# Mutations in a minibinder against a Neobatrachia C-type lectin domain

The target was a C-type lectin domain-containing protein from Neobatrachia, possibly a single domain of it.

Target sequence: MKQIERDVKKSTTCETGWYLFQGSCYLFSSLRSNWMKARTTCILKYADLAVITSEEEQRFISDKIGSALYWIGLTDIEEEGKWTWVDRTDYASSYKNWMPNEPSNTENNEDCAHLSKAGKWNDKKCSHTEFFAVCEKKLGG

Starting binder: QLEAMLKRIFEAGKQSPGPQERAYAETMEQKLAGVSSEKERMKIQYRFLNNLRVYLTEMKALEQ

Predicted starting complex, target first:
Amino acid sequence: MKQIERDVKKSTTCETGWYLFQGSCYLFSSLRSNWMKARTTCILKYADLAVITSEEEQRFISDKIGSALYWIGLTDIEEEGKWTWVDRTDYASSYKNWMPNEPSNTENNEDCAHLSKAGKWNDKKCSHTEFFAVCEKKLGG
Amino acid sequence: QLEAMLKRIFEAGKQSPGPQERAYAETMEQKLAGVSSEKERMKIQYRFLNNLRVYLTEMKALEQ
């Protein structure tokens, strides 16, 4: 009985302050930070930075962020020029929404992706401190 | 204040009941302390966070 109640709760609700969309819960943080701190904050809430894999997901997030700037879970920290989603979703075959001419080919960068105006993706040094965070966790864990 | 957050995480890990978690926390703290390159520091932090995410997800699943 308790296991069934846990399973039902996991499948139907997000915590207070999180928004439900297509089986995931999303938090739009109110503090600006660098990418690594933003990611750590999401992880401590049992989430990670958002992984955007569809136009529908992108529209949902864009509607929530308005004109504010948010980090997402996409980076080339591990290997320069090789973009990787934090949950290891395959980048090559996944949805992409970069600003025109992005990502840029800047030398020796530890770059991280953020949402800019209208939700288009831009790359910035991961040490940049001016962006909020979008955290995502799957409903039920 | 990333350094402060990581320090608290390492301190919690060093007091974990699991010996593997304690050893890992000690190893990662020492590895970061010995690195002068910001690029290498960031890679180590990134890899640590990958492992932390997996660990916390597993711990939460056990609480269910």
């Amino acid at each position: 009985m308790k296991q069934i109640e846990r399973d039902v709760k996991k499948s139907t609700t997000c915590e207070t302050g999180w928004y439900l969309f297509q089986g995931s819960c999303y938090l739009f943080s109110s503090l600006r930070s660098n990418w690594m701190k933003a990611r750590t904050t999401c992880i401590l809430k049992y989430a990670d930075l958002a992984v955007i894999t569809s136009e529908e997901e992108q529209r949902f997030i864009s509607d929530k962020i308005g004109s504010a700037l948010y980090w997402i879970g996409l980076t080339d920290i591990e290997e320069e020029g090789k973009w990787t989603w934090v949950d290891r979703t395959d980048y090559a075959s996944s949805y992409k929404n970069w600003m025109p001419n992005e990502p840029s080919n800047t030398e020796n960068n530890e770059d991280c992706a953020h949402l800019s105006k209208a939700g288009k993706w831009n790359d910035k040094k991961c040490s940049h401190t001016e962006f909020f965070a979008v955290c995502e966790k799957k409903l039920g864990g | 204040q990333l350094e402060a957050m990581l320090k608290r995480i390492f301190e919690a890990g060093k007091q974990s009941p699991g010996p593997q978690e304690r050893a890992y926390a000690e190893t990662m703290e020492q590895k970061l302390a010995g690195v002068s390159s910001e690029k290498e520091r960031m890679k180590i932090q990134y890899r640590f966070l990958n492992n932390l995410r997996v660990y916390l997800t597993e711990m939460k699943a056990l609480e269910q």

All structures and effects on binding described here were predicted by computer, not measured.

1. L2I/R53L was disfavored by the calculation relative to the starting design, the first parent. In binder helix 1, L2 had rested against target M36 and K37, whereas isoleucine made no lasting contact. In helix 3, R53 had lain along target I43 and formed a salt bridge with D48. Leucine touched target I43, Y46, A47 and D48 but could not pair with the acid, and binder L49 also lost target T40. Either mutation could have been responsible.

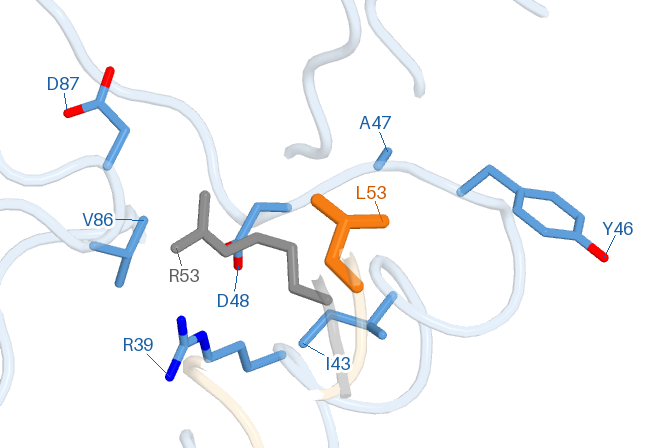
R53L near target R39, I43, Y46, A47 and D48, with the old side chain in gray, the new one in orange and target residues in blue. Dashes in these pictures mark polar contacts in a single prediction; the description keeps to bonds found in a majority of the models.

2. R53M was predicted to bind worse than the parent. Methionine kept the contact with target I43 and removed a positive charge close to target R39, but gave up the salt bridge to D48. Binder L2 also lost target M36 and K37, and M5 lost K37. Both nonpolar replacements for R53 had now fared worse, suggesting that pairing with D48 was worth the nearby repulsion.

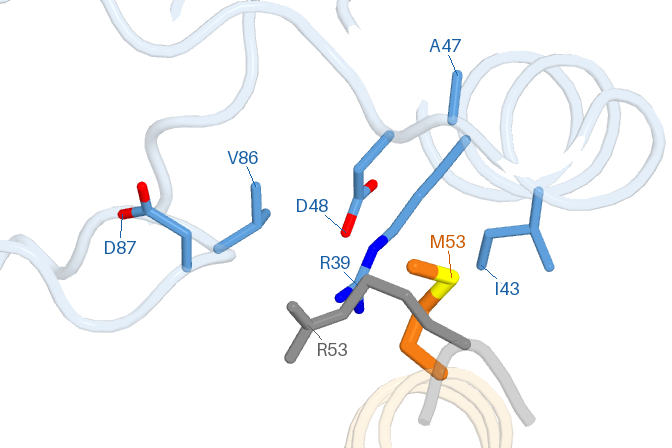
R53M with target R39, I43 and D48.

3. The calculation disfavored Q45E. This helix 3 residue touched target M36 as either glutamine or glutamate, but binder L2 again lost M36 and K37, and M5 lost K37. A carboxylate is harder to strip of water than an amide, so it may have been a poor neighbor for a methionine. The starting design remained the parent.

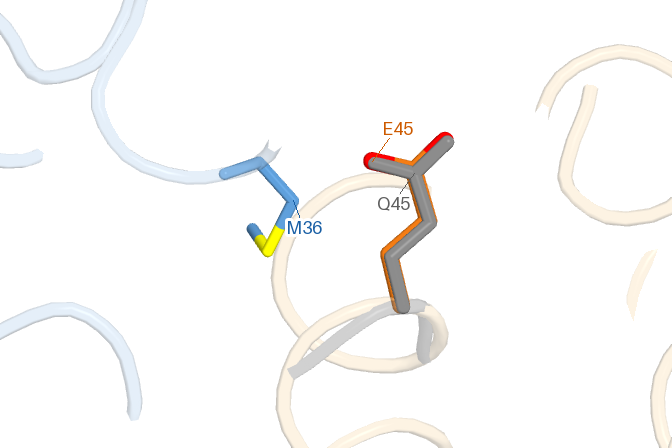
Q45E beside target M36.

4. Q1S was favored by the calculation and became the parent. At the binder's N-terminus, both glutamine and serine only grazed target K37. Binder M5 added target T41 to its contacts with K37 and T40, while L56 lost target L44. Serine often caps the start of a helix and may have helped seat helix 1, though the contacts alone did not establish this.

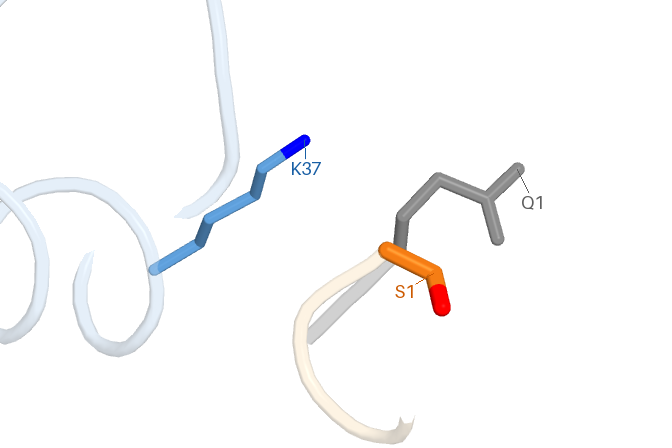
Q1S near target K37.

5. Y46F left predicted binding about the same and was not kept. Binder Y46, in helix 3, nestled against target W35, T75, I77 and E78. Phenylalanine preserved all of these contacts, and a backbone hydrogen bond to target R39 appeared. The ring, which offers a broad surface to tryptophan and isoleucine, therefore seemed to matter more than the hydroxyl.

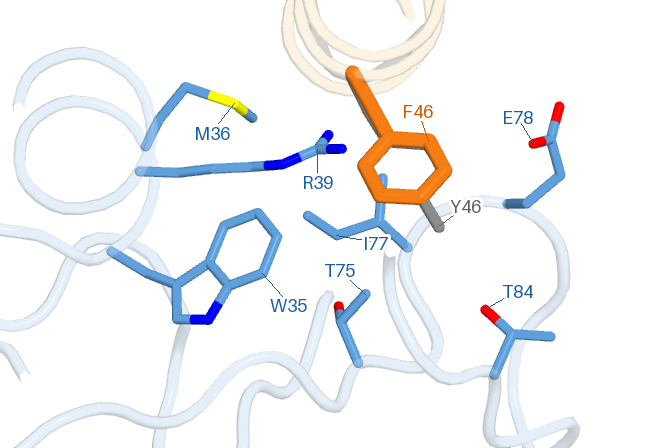
Y46F among target W35, R39, T75, I77 and E78.

6. M5Q/N50T was predicted to bind far worse. Binder M5 had spanned target K37, T40 and T41, but glutamine reached only T40, and binder L2 lost K37. In helix 3, threonine retained the hydrogen bond from N50 to target R39, while binder K43 gained target E78 and binder Y46 settled against R39. The contact losses pointed toward helix 1, but this pair alone could not separate the mutations.

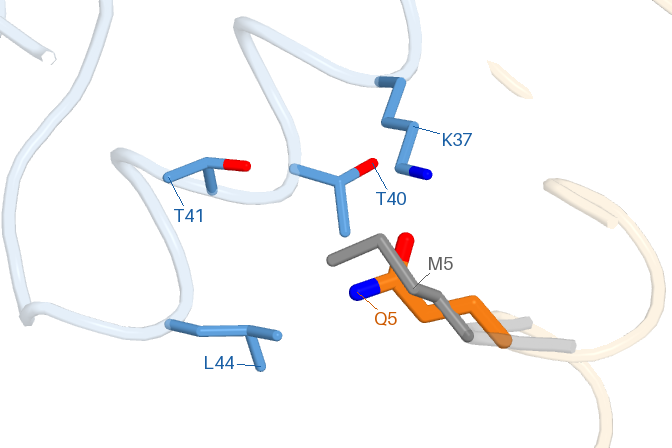
M5Q with target K37, T40, T41 and L44.

7. L2A was strongly disfavored by the calculation. Alanine lost the leucine's contacts with target M36 and K37, and binder M5 slipped off K37 and T41 as well. Leucine can cover both a methionine and the hydrocarbon stem of a lysine, and in doing so it probably anchored this end of helix 1. Isoleucine had also lost these contacts in variant 1, suggesting that shape mattered as well as size.

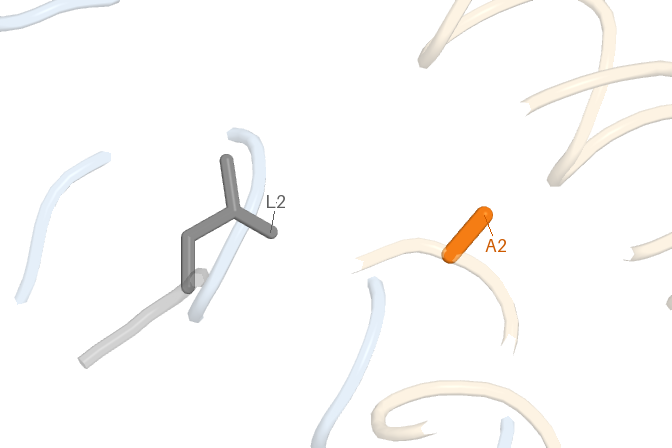
L2A, with the earlier binder superimposed on the new pose and no target residue near enough to draw.

8. A25F/T57Q was predicted to bind better and became the parent, carrying Q1S with it. Position 25, in helix 2, had no persistent target contact before or after. In helix 3, glutamine brushed target Y46, where T57 had made no regular contact, and binder L56 regained target L44. These small changes did not clearly explain the gain, and neither mutation could be credited alone.

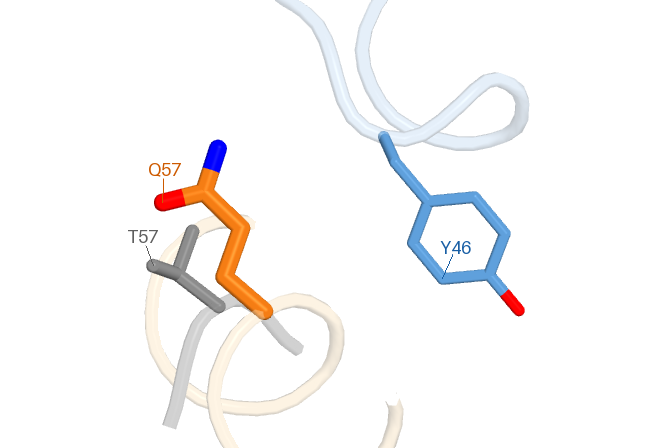
T57Q near target Y46.

9. Y46F, repeated on the new parent, again made no real difference to the prediction and was set aside. Both rings touched target W35, T75, I77 and E78. This time both residues made the backbone hydrogen bond to target R39, so that bond did not require phenylalanine. Binder K39 recovered a salt bridge to target E80 that had been present in the starting design.

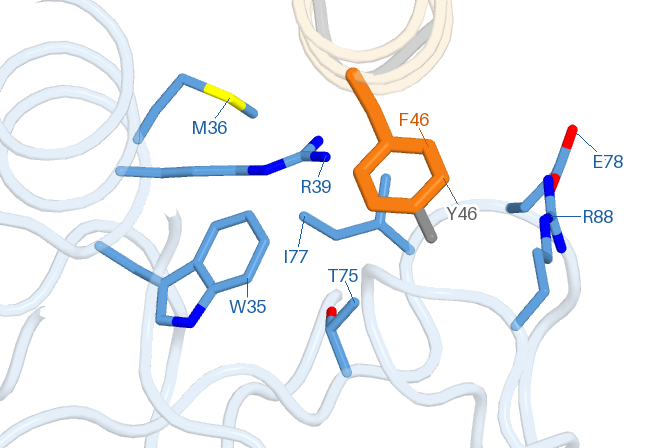
Y46F with target W35, R39, T75, I77 and E78.

10. The calculation neither favored nor disfavored Q57L. Leucine turned the glancing contact with target Y46 into proper packing, as suits a nonpolar side chain beside an aromatic ring, and the bridge from binder K39 to target E80 appeared again. The extra contacts brought no clear predicted benefit, so Q57 stayed.

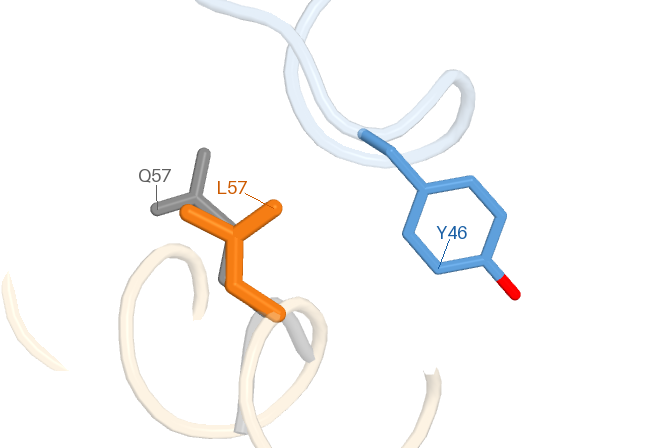
Q57L beside target Y46.

11. With Q20R, predicted binding was essentially unchanged, and the parent was retained. Neither side chain at this helix 2 position engaged the target consistently, so the added charge apparently had no partner there.

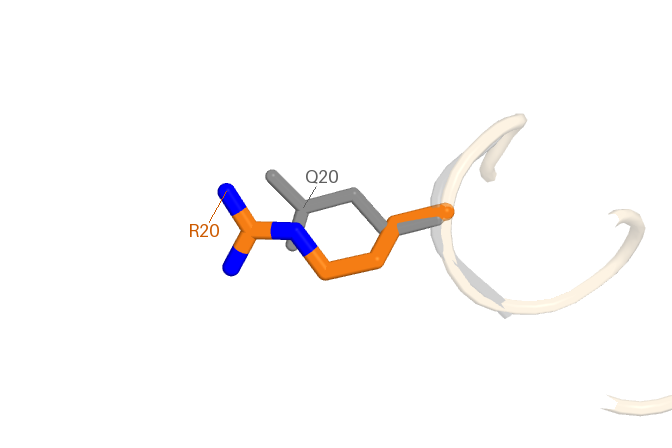
Q20R, with no target residue close enough to show.

12. S36T was about neutral in the calculation and was not adopted. This binder loop position stayed clear of the target with or without the extra methyl group. The bridge from binder K39 to target E80 returned once more. Having accompanied several unrelated neutral mutations, it looked like an intermittent contact of little weight.

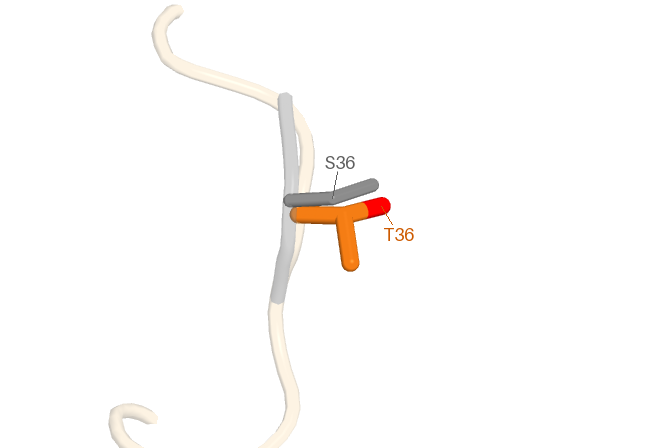
S36T, with no target residue within drawing range.

13. N50T alone was predicted to bind about as well as the parent, which stayed. Threonine's hydroxyl, like asparagine's amide, can accept a hydrogen bond, and the bond to target R39 survived. As in variant 6, binder K43 gained target E78 and binder Y46 leaned on R39. This tolerance implicated M5Q in that earlier large loss, although the parent had since changed.

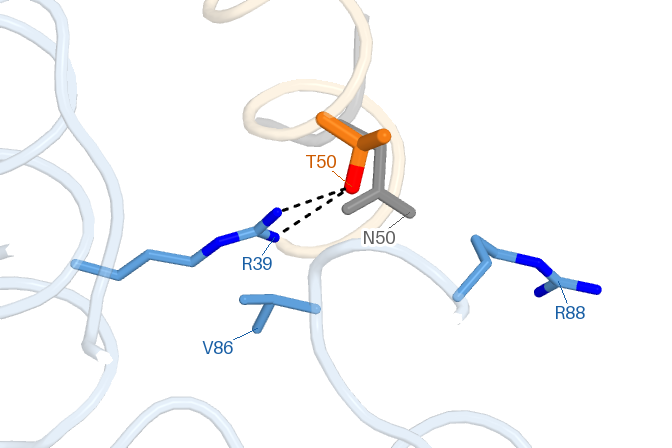
N50T with target R39, V86 and R88.

14. K39Y/M42K was heavily disfavored by the calculation. In the parent's helix 3, K39 lay against target E110, and M42 fitted among target M36, I77, E110 and C126. The variant could not be placed reliably on the target, so its contacts were unknown. Burying a lysine charge among mostly nonpolar residues could have been costly, as could exchanging lysine for a bulky ring near target E110 and E80. Neither mutation was tested alone.

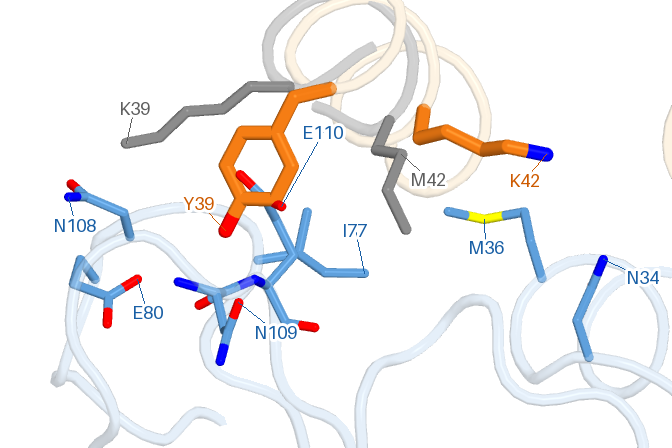
K39Y/M42K superimposed on the parent's pose, near target M36, I77, E80 and E110.

15. Combining Y46F/N50T produced no appreciable predicted change, and neither was kept. Phenylalanine held the tyrosine's contacts and added packing against target R39, threonine kept its hydrogen bond to R39, and binder K43 gained target E78. Each tolerated substitution seemed to preserve the useful chemistry even in the other's presence.

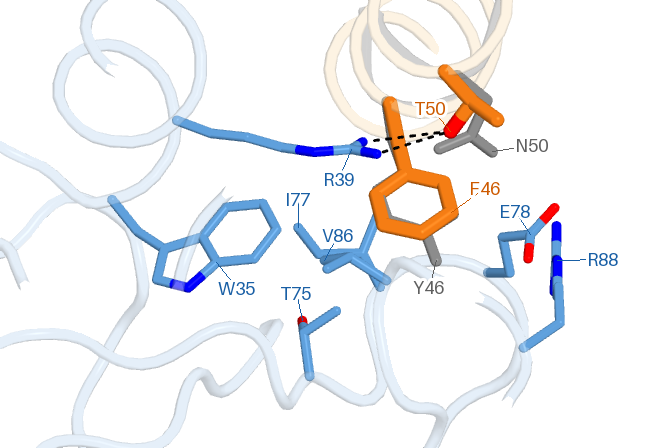
Y46F/N50T with target W35, R39, T75, I77 and E78.

16. S37D left the prediction about level with the parent and was dropped. Neither serine nor aspartate made lasting target contact from this binder loop, which probably explained why a new negative charge mattered so little.

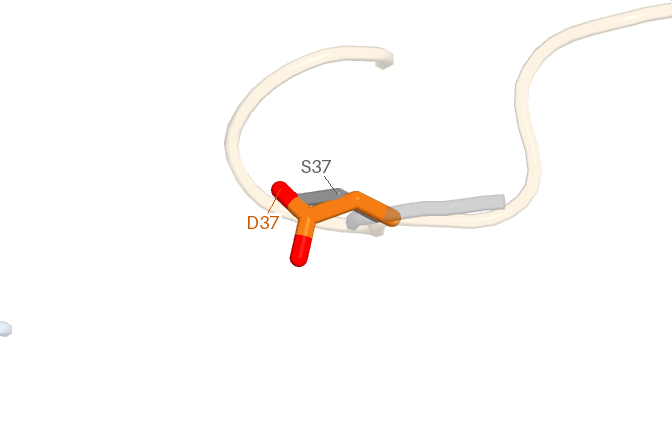
S37D, with no target residue near enough to include.

17. For M28Q/Q57L, the calculation showed no clear preference over the parent, which stood. Position 28, in helix 2, remained out of regular contact with the target. L57 again lay against target Y46, with no more apparent benefit than in variant 10.

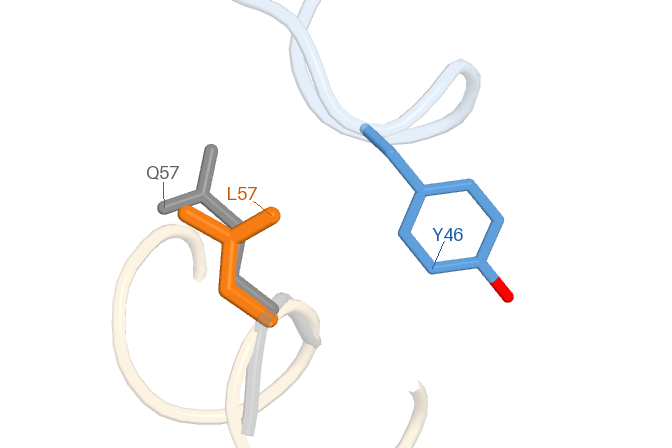
Q57L next to target Y46.

The best design overall was variant 8, carrying Q1S/A25F/T57Q. It was predicted to bind far better than the starting design, with a confidently modelled interface, although its mutations all lay at the rim of that interface or away from it.

Final binder: SLEAMLKRIFEAGKQSPGPQERAYFETMEQKLAGVSSEKERMKIQYRFLNNLRVYLQEMKALEQ

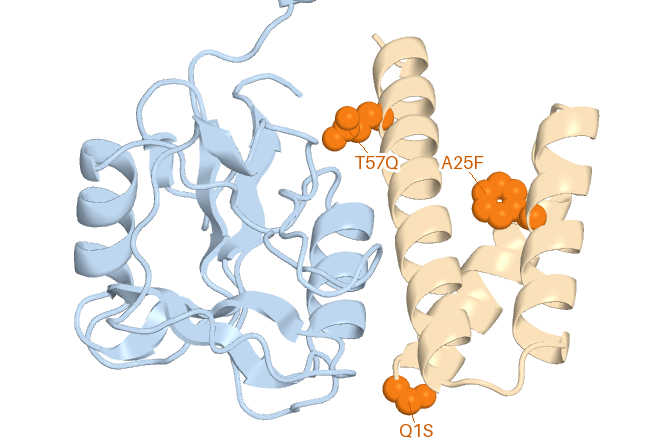
The final complex, with the target in pale blue, the binder in pale orange and side chains differing from the start as orange spheres.

The predictions favored a binder that covered the target helix from M36 to L44 with sizeable nonpolar side chains. Helix 1 supplied L2 against target M36 and K37, and M5 against K37, T40 and T41. Binder I9, L49, L52 and L56 extended this cover to target I43 and L44, though they were never varied. Binder M42 sat among target M36, I77 and C126, and either tyrosine or phenylalanine served at binder position 46 against target W35 and I77.

Around this core, the predictions favored arginine at binder position 53 for target D48, neutral glutamine at 45 beside target M36, and asparagine or threonine at 50 to hydrogen-bond with target R39. Binder R47 paired with target E78 but went untested. Serine at position 1 and the A25F/T57Q pair were favored for reasons the contacts left open. The calculations argued against shrinking L2, replacing R53 with a nonpolar residue, charging position 45, introducing K39Y/M42K together and, probably, making M5 polar. Extra packing at position 57 and the substitutions tried at binder positions 20, 28, 36 and 37 offered no clear predicted gain.